The target is a bacterial DNA methylase N-4/N-6 domain-containing protein, or possibly one domain of it. Its site combines an exposed strand edge with hydrophobic side chains from the sheet and nearby helices, bordered by charged residues.

Target sequence: MLGVEAFLDEMQKVANEAYRVLKKGKMCAVMIGDVRKCGKVIPLGFRMMECFLQAGFANKEIIIKEQHNCRSTDYWEKQNNNFLILAHEYIFVFQK

Starting minibinder, 91 residues: QAIRAFQPRDYEGVRFLIMLVEGDDDDLSPAEFVDLITHVSDVIMLAEANGNVAVVDVTVGDLRFRIRVRIEPEPDDPDDFDVDIEIRRLN

A model of the two together, with the target as the first chain:
Amino acid sequence: MLGVEAFLDEMQKVANEAYRVLKKGKMCAVMIGDVRKCGKVIPLGFRMMECFLQAGFANKEIIIKEQHNCRSTDYWEKQNNNFLILAHEYIFVFQK
Amino acid sequence: QAIRAFQPRDYEGVRFLIMLVEGDDDDLSPAEFVDLITHVSDVIMLAEANGNVAVVDVTVGDLRFRIRVRIEPEPDDPDDFDVDIEIRRLN
Repeated sequence: MLGVEAFLDEMQKVANEAYRVLKKGKMCAVMIGDVRKCGKVIPLGFRMMECFLQAGFANKEIIIKEQHNCRSTDYWEKQNNNFLILAHEYIFVFQK
Repeated sequence: QAIRAFQPRDYEGVRFLIMLVEGDDDDLSPAEFVDLITHVSDVIMLAEANGNVAVVDVTVGDLRFRIRVRIEPEPDDPDDFDVDIEIRRLN
């Protein structure tokens, strides 16, 4: 199991390879949500976006998709933590 | 013409997908590409609900695509999955 920084280091390598192999003018997309860890929201979506921008992609679209089936997470609110439920995913569209 | 999609690993139970799509000569506009990606997201959710496999035919603009998703849990880590995604143009 990777920590956040090790995961993002691996994702930077993936982004660099995607940029290298994709023909100029073509697109790729990343779908990812954010996570809550130890009471904090970790903005994985935007961290992932930065990996792809650093690789050389232009950000063509940012889409936020609402999840409709987050029912199992609703029951975690009982544990003295007043959290909003993370019910979103990003779709980032990148262009070389 | 190749559309490639893969999910290298889950991170702490967060679902993610990286789709490497050449946006090829199939006449997909950026809006149509977004529509296709959104369908893929929905098919992944369907596969999760139906035994880790789903095949769905979708229409994007004037094009028809078959989206096939297969989810393979890692044997050593129940929170880690391989997601195989195939996108095939039908017309």

All structures and binding effects here were computed, and none was tested experimentally. Each trial changed the template, meaning the best design up to that point.

## Trial 1: I37W

The bottom line on I37W was poorer predicted binding. Ile37, in the binder's first helix, had rested against target Ala29 and Ile91. The variant could not be placed reliably, perhaps because tryptophan was too bulky to fit between helix and sheet.

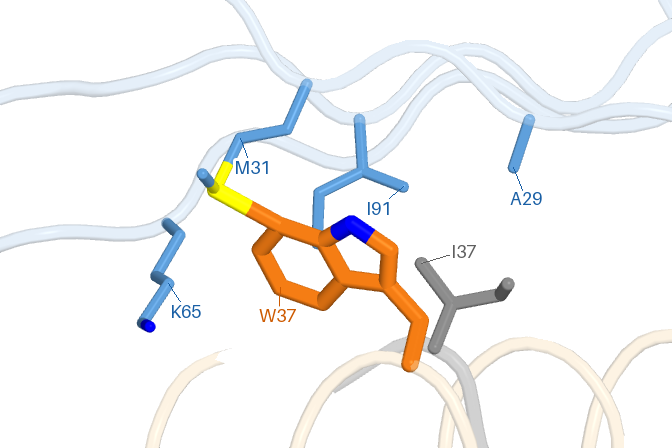
I37W near target Ala29, Met31, Lys65 and Ile91, with the old side chain gray, the new one orange and target residues blue. Each close-up shows one of several predicted models, with close polar atoms joined by dashes; a bond that most other predictions lack is treated as absent in the text.

## Trial 2: F6R

The F6R change spared predicted affinity and was not kept. Neither side chain at this first-strand position held a lasting target contact, which may explain the tolerance for a charge.

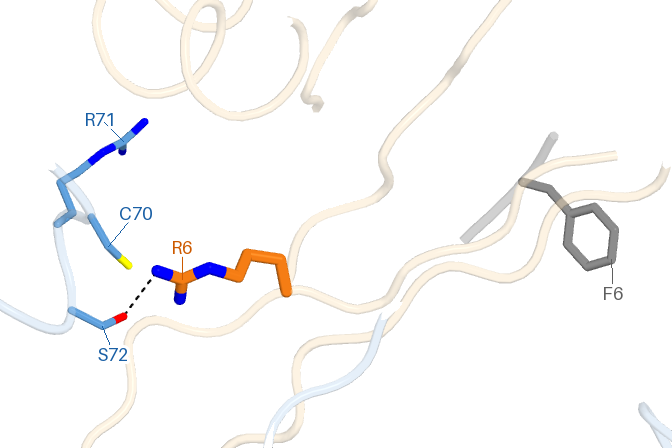
F6R near target Cys70, Arg71 and Ser72, with the old binder laid onto the new pose.

## Trial 3: L17V, V21I, S41V

Modeled binding after L17V, V21I and S41V was on par with the template, which stayed. In the binder's second strand, Val17 preserved the backbone hydrogen bond to target Met31, and position 21 remained marginal. In the helix, Val41 traded serine's hydrogen bond to target Lys65 for added packing against Met31 and Ile91.

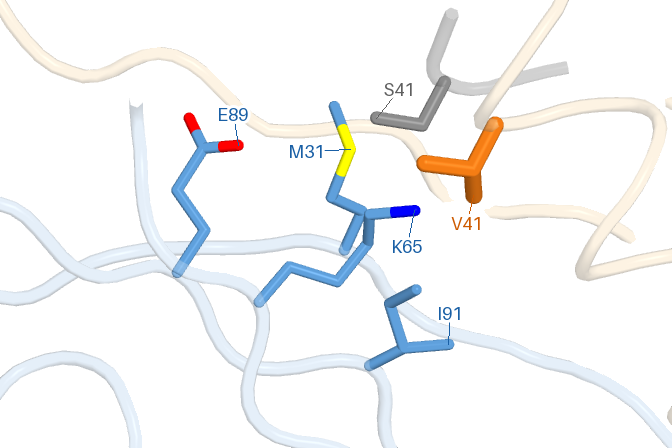
S41V beside target Met31, Lys65, Glu89 and Ile91.

## Trial 4: F16P, I18T, L20T

The model indicated impaired binding for F16P, I18T and L20T together. Binder Phe16 had contacted target Phe7, Met11 and Ile32, while Ile18 met target Val30 and Phe52, and Leu20 met target Leu22 and Cys28. No dependable pose emerged. Losing so much hydrophobic surface was a plausible cause, though no single change could be blamed.

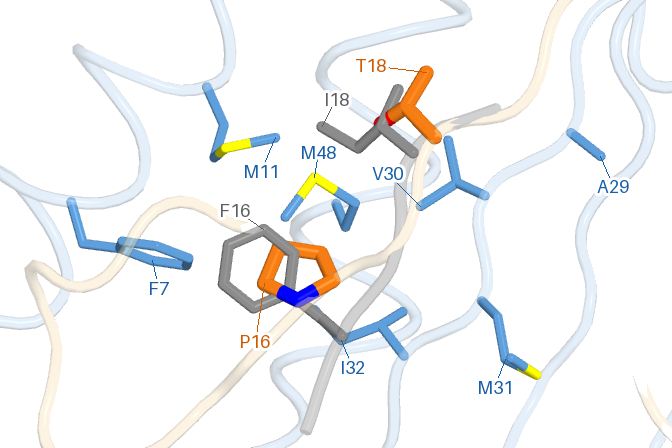
F16P and I18T among target Phe7, Met11, Val30, Ile32 and Met48.

## Trial 5: E22D

The E22D variant showed unchanged predicted binding and was set aside. Glu22, in a binder loop, had no stable partner, and the shorter aspartate only grazed target Leu22.

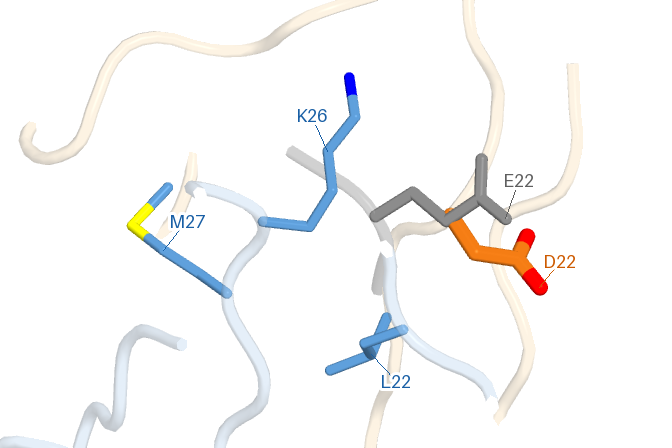
E22D near target Leu22, Lys26 and Met27.

## Trial 6: R15K

Binding-wise, R15K was predicted to be neutral, leaving the starting design as the template. Both positively charged residues merely brushed target Met31, Ile32 and Gly33 from this binder loop.

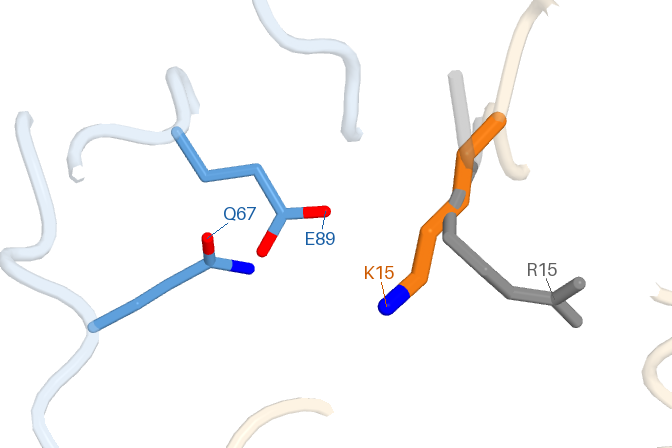
R15K near target Gln67 and Glu89.

## Trial 7: M19L

The verdict on M19L was improved predicted binding, and it became the template. Met19, in the binder's second strand, had made a backbone hydrogen bond with target Ala29. Leu19 instead packed against target Cys28 and Phe52, a nonpolar spot suited to a branched side chain.

Its neighbors changed partners too: binder Leu17 reached target Phe7 and Met11, while binder Phe16 left Phe7 and Ile32. This suggested that the strand had slipped by one residue, so the gain may not have been purely local.

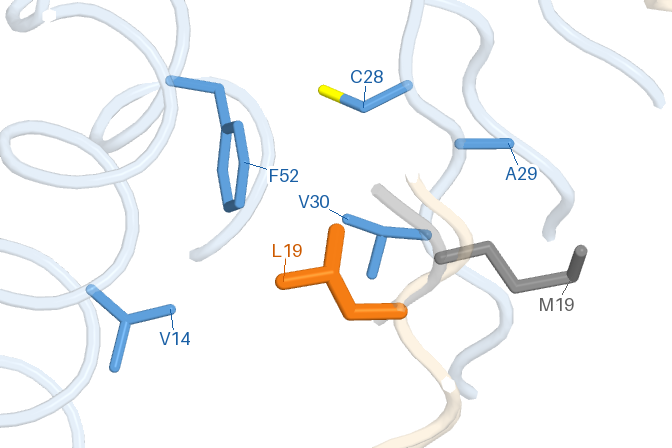
M19L among target Val14, Cys28, Ala29, Val30 and Phe52.

## Trial 8: M45R

The M45R change left computed affinity about the same and was dropped. Met45, in the binder helix, had skimmed target Lys65 and His68. Arginine formed a salt bridge with target Glu89 but sat near the positive Lys65, so attraction and repulsion may have canceled.

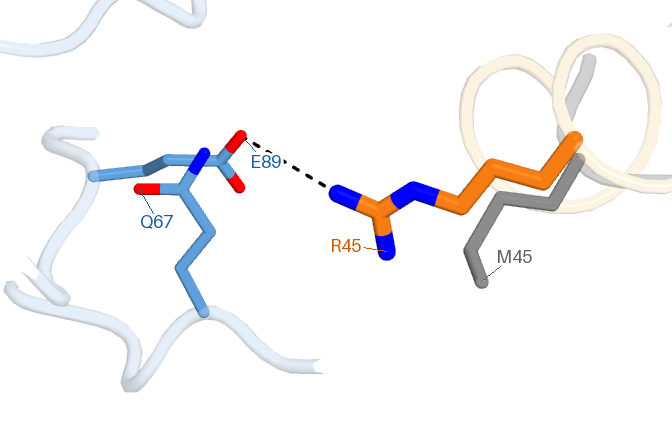
M45R near target Gln67 and Glu89, with the old binder laid onto the new pose.

## Trial 9: I18V

Predicted binding after I18V matched that of the template, which was retained. Both binder residues packed against target Met31 and hydrogen-bonded to it through the backbone, so isoleucine's extra carbon appeared dispensable.

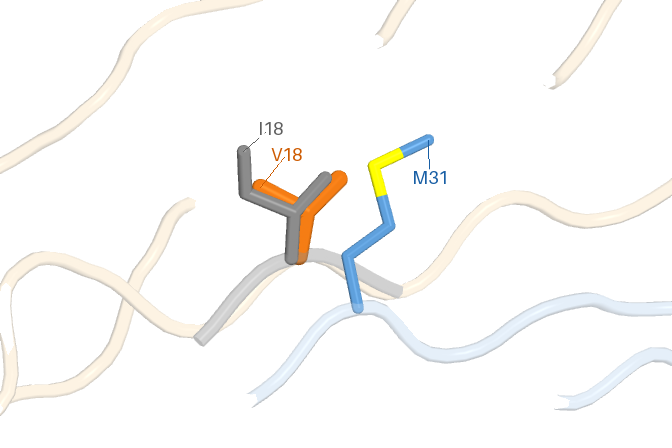
I18V beside target Met31.

## Trial 10: F16P

The model returned greatly improved binding for F16P alone, making it the new template. Binder Phe16 had by now been lying against target Glu89. The pose shifted, and Pro16 settled against target Phe7, Ile32 and Met48. Binder Pro8, Tyr11 and Val14 gained contacts with target Met11, Val35 and Ile32, respectively, while some contacts at the target's N-terminus disappeared.

Proline's compact, rigid ring may have shaped the loop to fit this hydrophobic patch. The same change had been part of the losing combination in trial 4, so its value apparently depended on the surrounding residues.

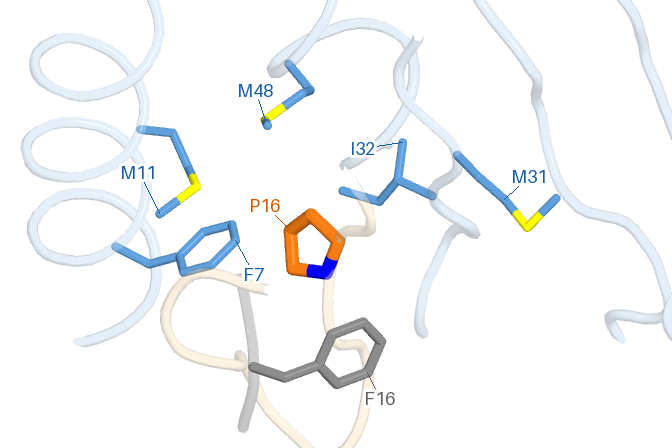
F16P among target Phe7, Met11, Ile32 and Met48, with the old binder laid onto the new pose.

## Trial 11: D10G, E12G, F33V

The variant with D10G, E12G and F33V showed better predicted binding, and all three were carried forward. In the binder loop, position 10 still only grazed target Phe7, and Gly12 gave up a salt bridge to target Lys37. In the helix, Phe33 had covered target Met27, Cys28 and Ala29, whereas Val33 met target Val93.

Binder Val21 also gained a backbone hydrogen bond with target Met27. Removing the aromatic ring may have let the strands pair further, but no variant separated the three changes.

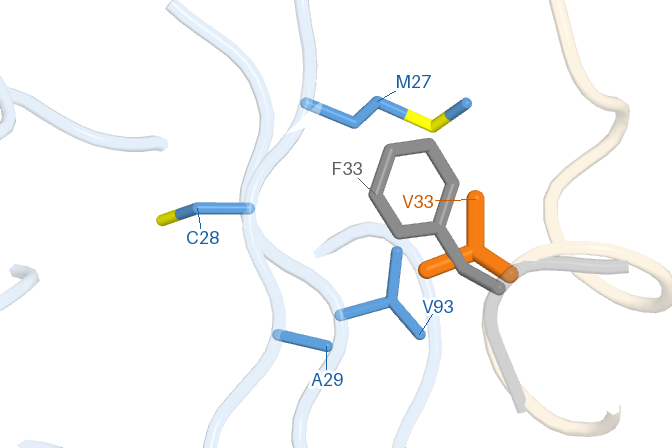
F33V beside target Met27, Cys28, Ala29 and Val93.

## Trial 12: F6Y

In modeled binding, the F6Y variant was unchanged, so the binder kept Phe6. Either ring leaned on target Val14, and the added hydroxyl found no evident partner.

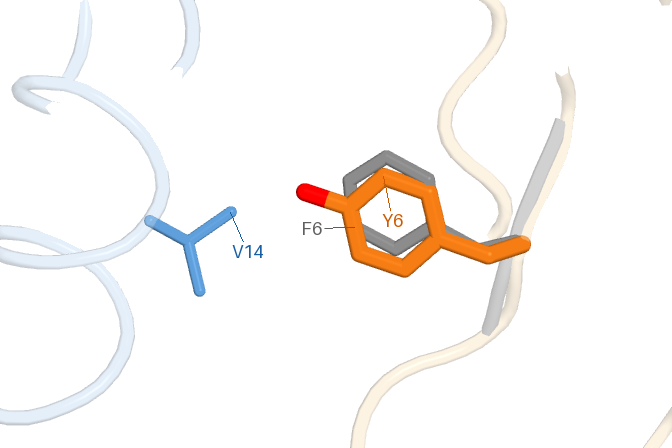
F6Y beside target Val14.

## Trial 13: V34I, I37V, S41D

The net result of V34I, I37V and S41D was no predicted effect, and the template stood. Along the binder helix, Ile34 added contacts with target Glu61, Ile63 and Val93, while Val37 lost target Val30 and Met31. Asp41 still touched Met31 but put a negative charge near target Glu89. Gains and losses may have balanced.

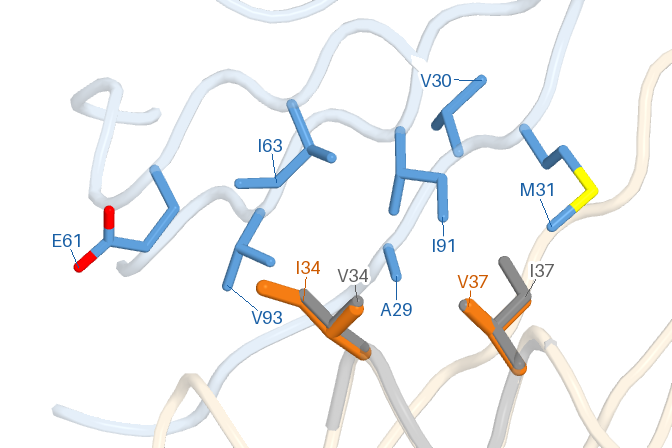
I37V and V34I facing target Ala29, Met31, Glu61, Ile63, Ile91 and Val93.

## Trial 14: I18F

The I18F change left expected affinity level and was not adopted. Binder Ile18 had contacted target Met48, and phenylalanine also reached target Met11, Val14, Val30 and Phe52. However, binder Pro8 lost target Met11 and binder Val14 lost target Ile32, possibly offsetting the broader packing.

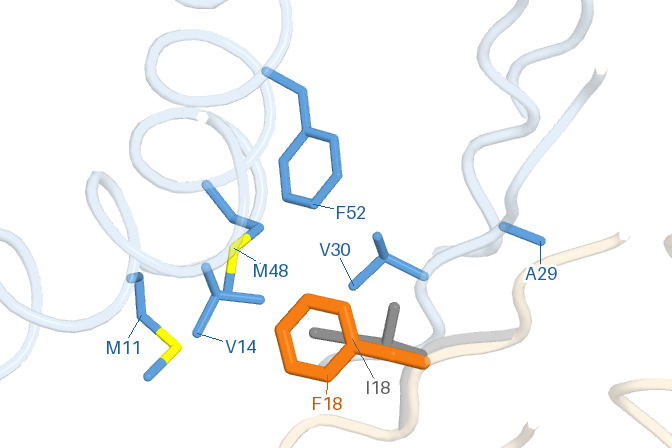
I18F among target Met11, Val14, Val30, Met48 and Phe52.

## Trial 15: Y11F, V14Q, G23D

Computed binding after Y11F, V14Q and G23D was comparable to the template's, and none of these loop changes was kept. Binder Phe11 retained tyrosine's packing but lost its hydrogen bond to target Lys37. Gln14 exchanged packing against target Ile32 and Leu44 for a hydrogen bond to the target's Gly33 backbone. Asp23 lost glycine's backbone hydrogen bond to target Lys26.

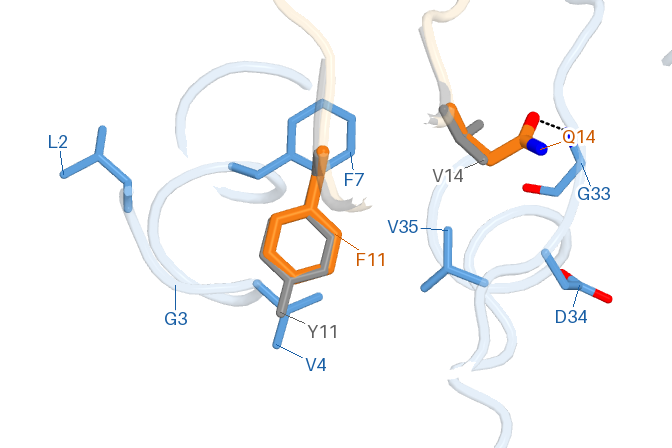
Y11F and V14Q near target Gly3, Val4, Phe7, Gly33 and Val35.

## Trial 16: G12S

The model gave unaltered binding for G12S, so the template stayed. Serine in this binder loop rested on target Val35, which glycine had hardly reached, and binder Asp24 regained a salt bridge with target Lys23. These added contacts did not explain the flat result.

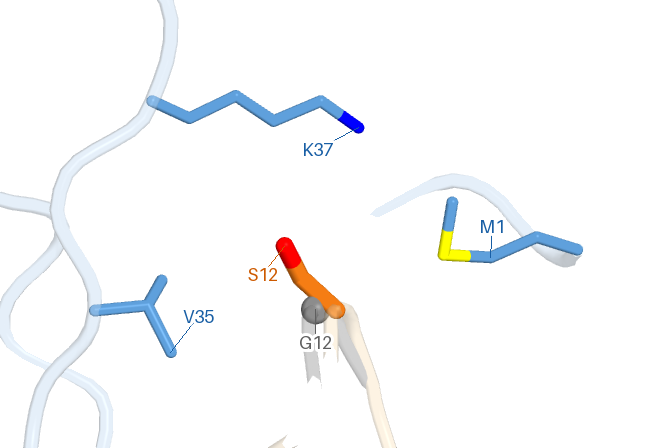
G12S near target Met1, Val35 and Lys37.

## What the target wants

The best design came from trial 11. It carried D10G, E12G, F16P, M19L and F33V, and its predicted binding was far better than the start's.

Final sequence: QAIRAFQPRGYGGVRPLILLVEGDDDDLSPAEVVDLITHVSDVIMLAEANGNVAVVDVTVGDLRFRIRVRIEPEPDDPDDFDVDIEIRRLN

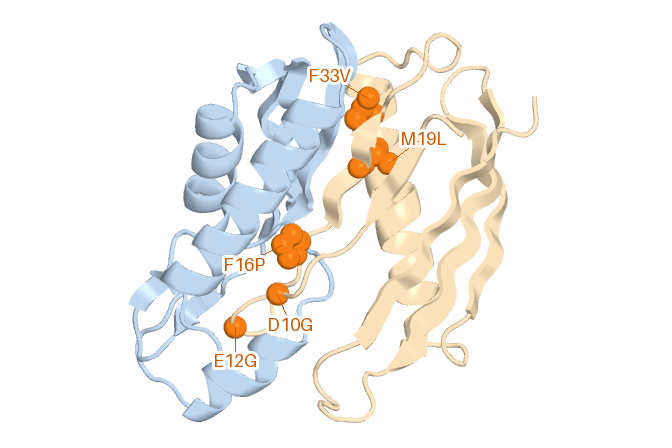
The final complex, with the target pale blue, the binder pale orange and side chains that differ from the start as orange spheres.

The predictions favored a binder strand paired along the target's edge, with the backbones of Leu17, Leu19 and Val21 bonded to target Met31, Ala29 and Met27. Leucine was preferred to methionine at 19. Nonpolar side chains at binder positions 18 and 20 supplied packing, with 18 accepting several sizes.

In the preceding loop, the models favored proline at 16, against target Phe7, Ile32 and Met48, when Leu19 and those hydrophobic neighbors were present. An aromatic ring at binder position 11 covered target Val4, Phe7 and Leu44, and its hydroxyl seemed optional. On the helix, modest aliphatic residues at 33, 34 and 37 suited the surface around target Ile91 and Val93, although Val33 was only assessed alongside Gly10 and Gly12.

The predictions argued against tryptophan at 37 and against combining Pro16 with threonines at 18 and 20. Extra salt bridges around the rim brought no clear predicted benefit.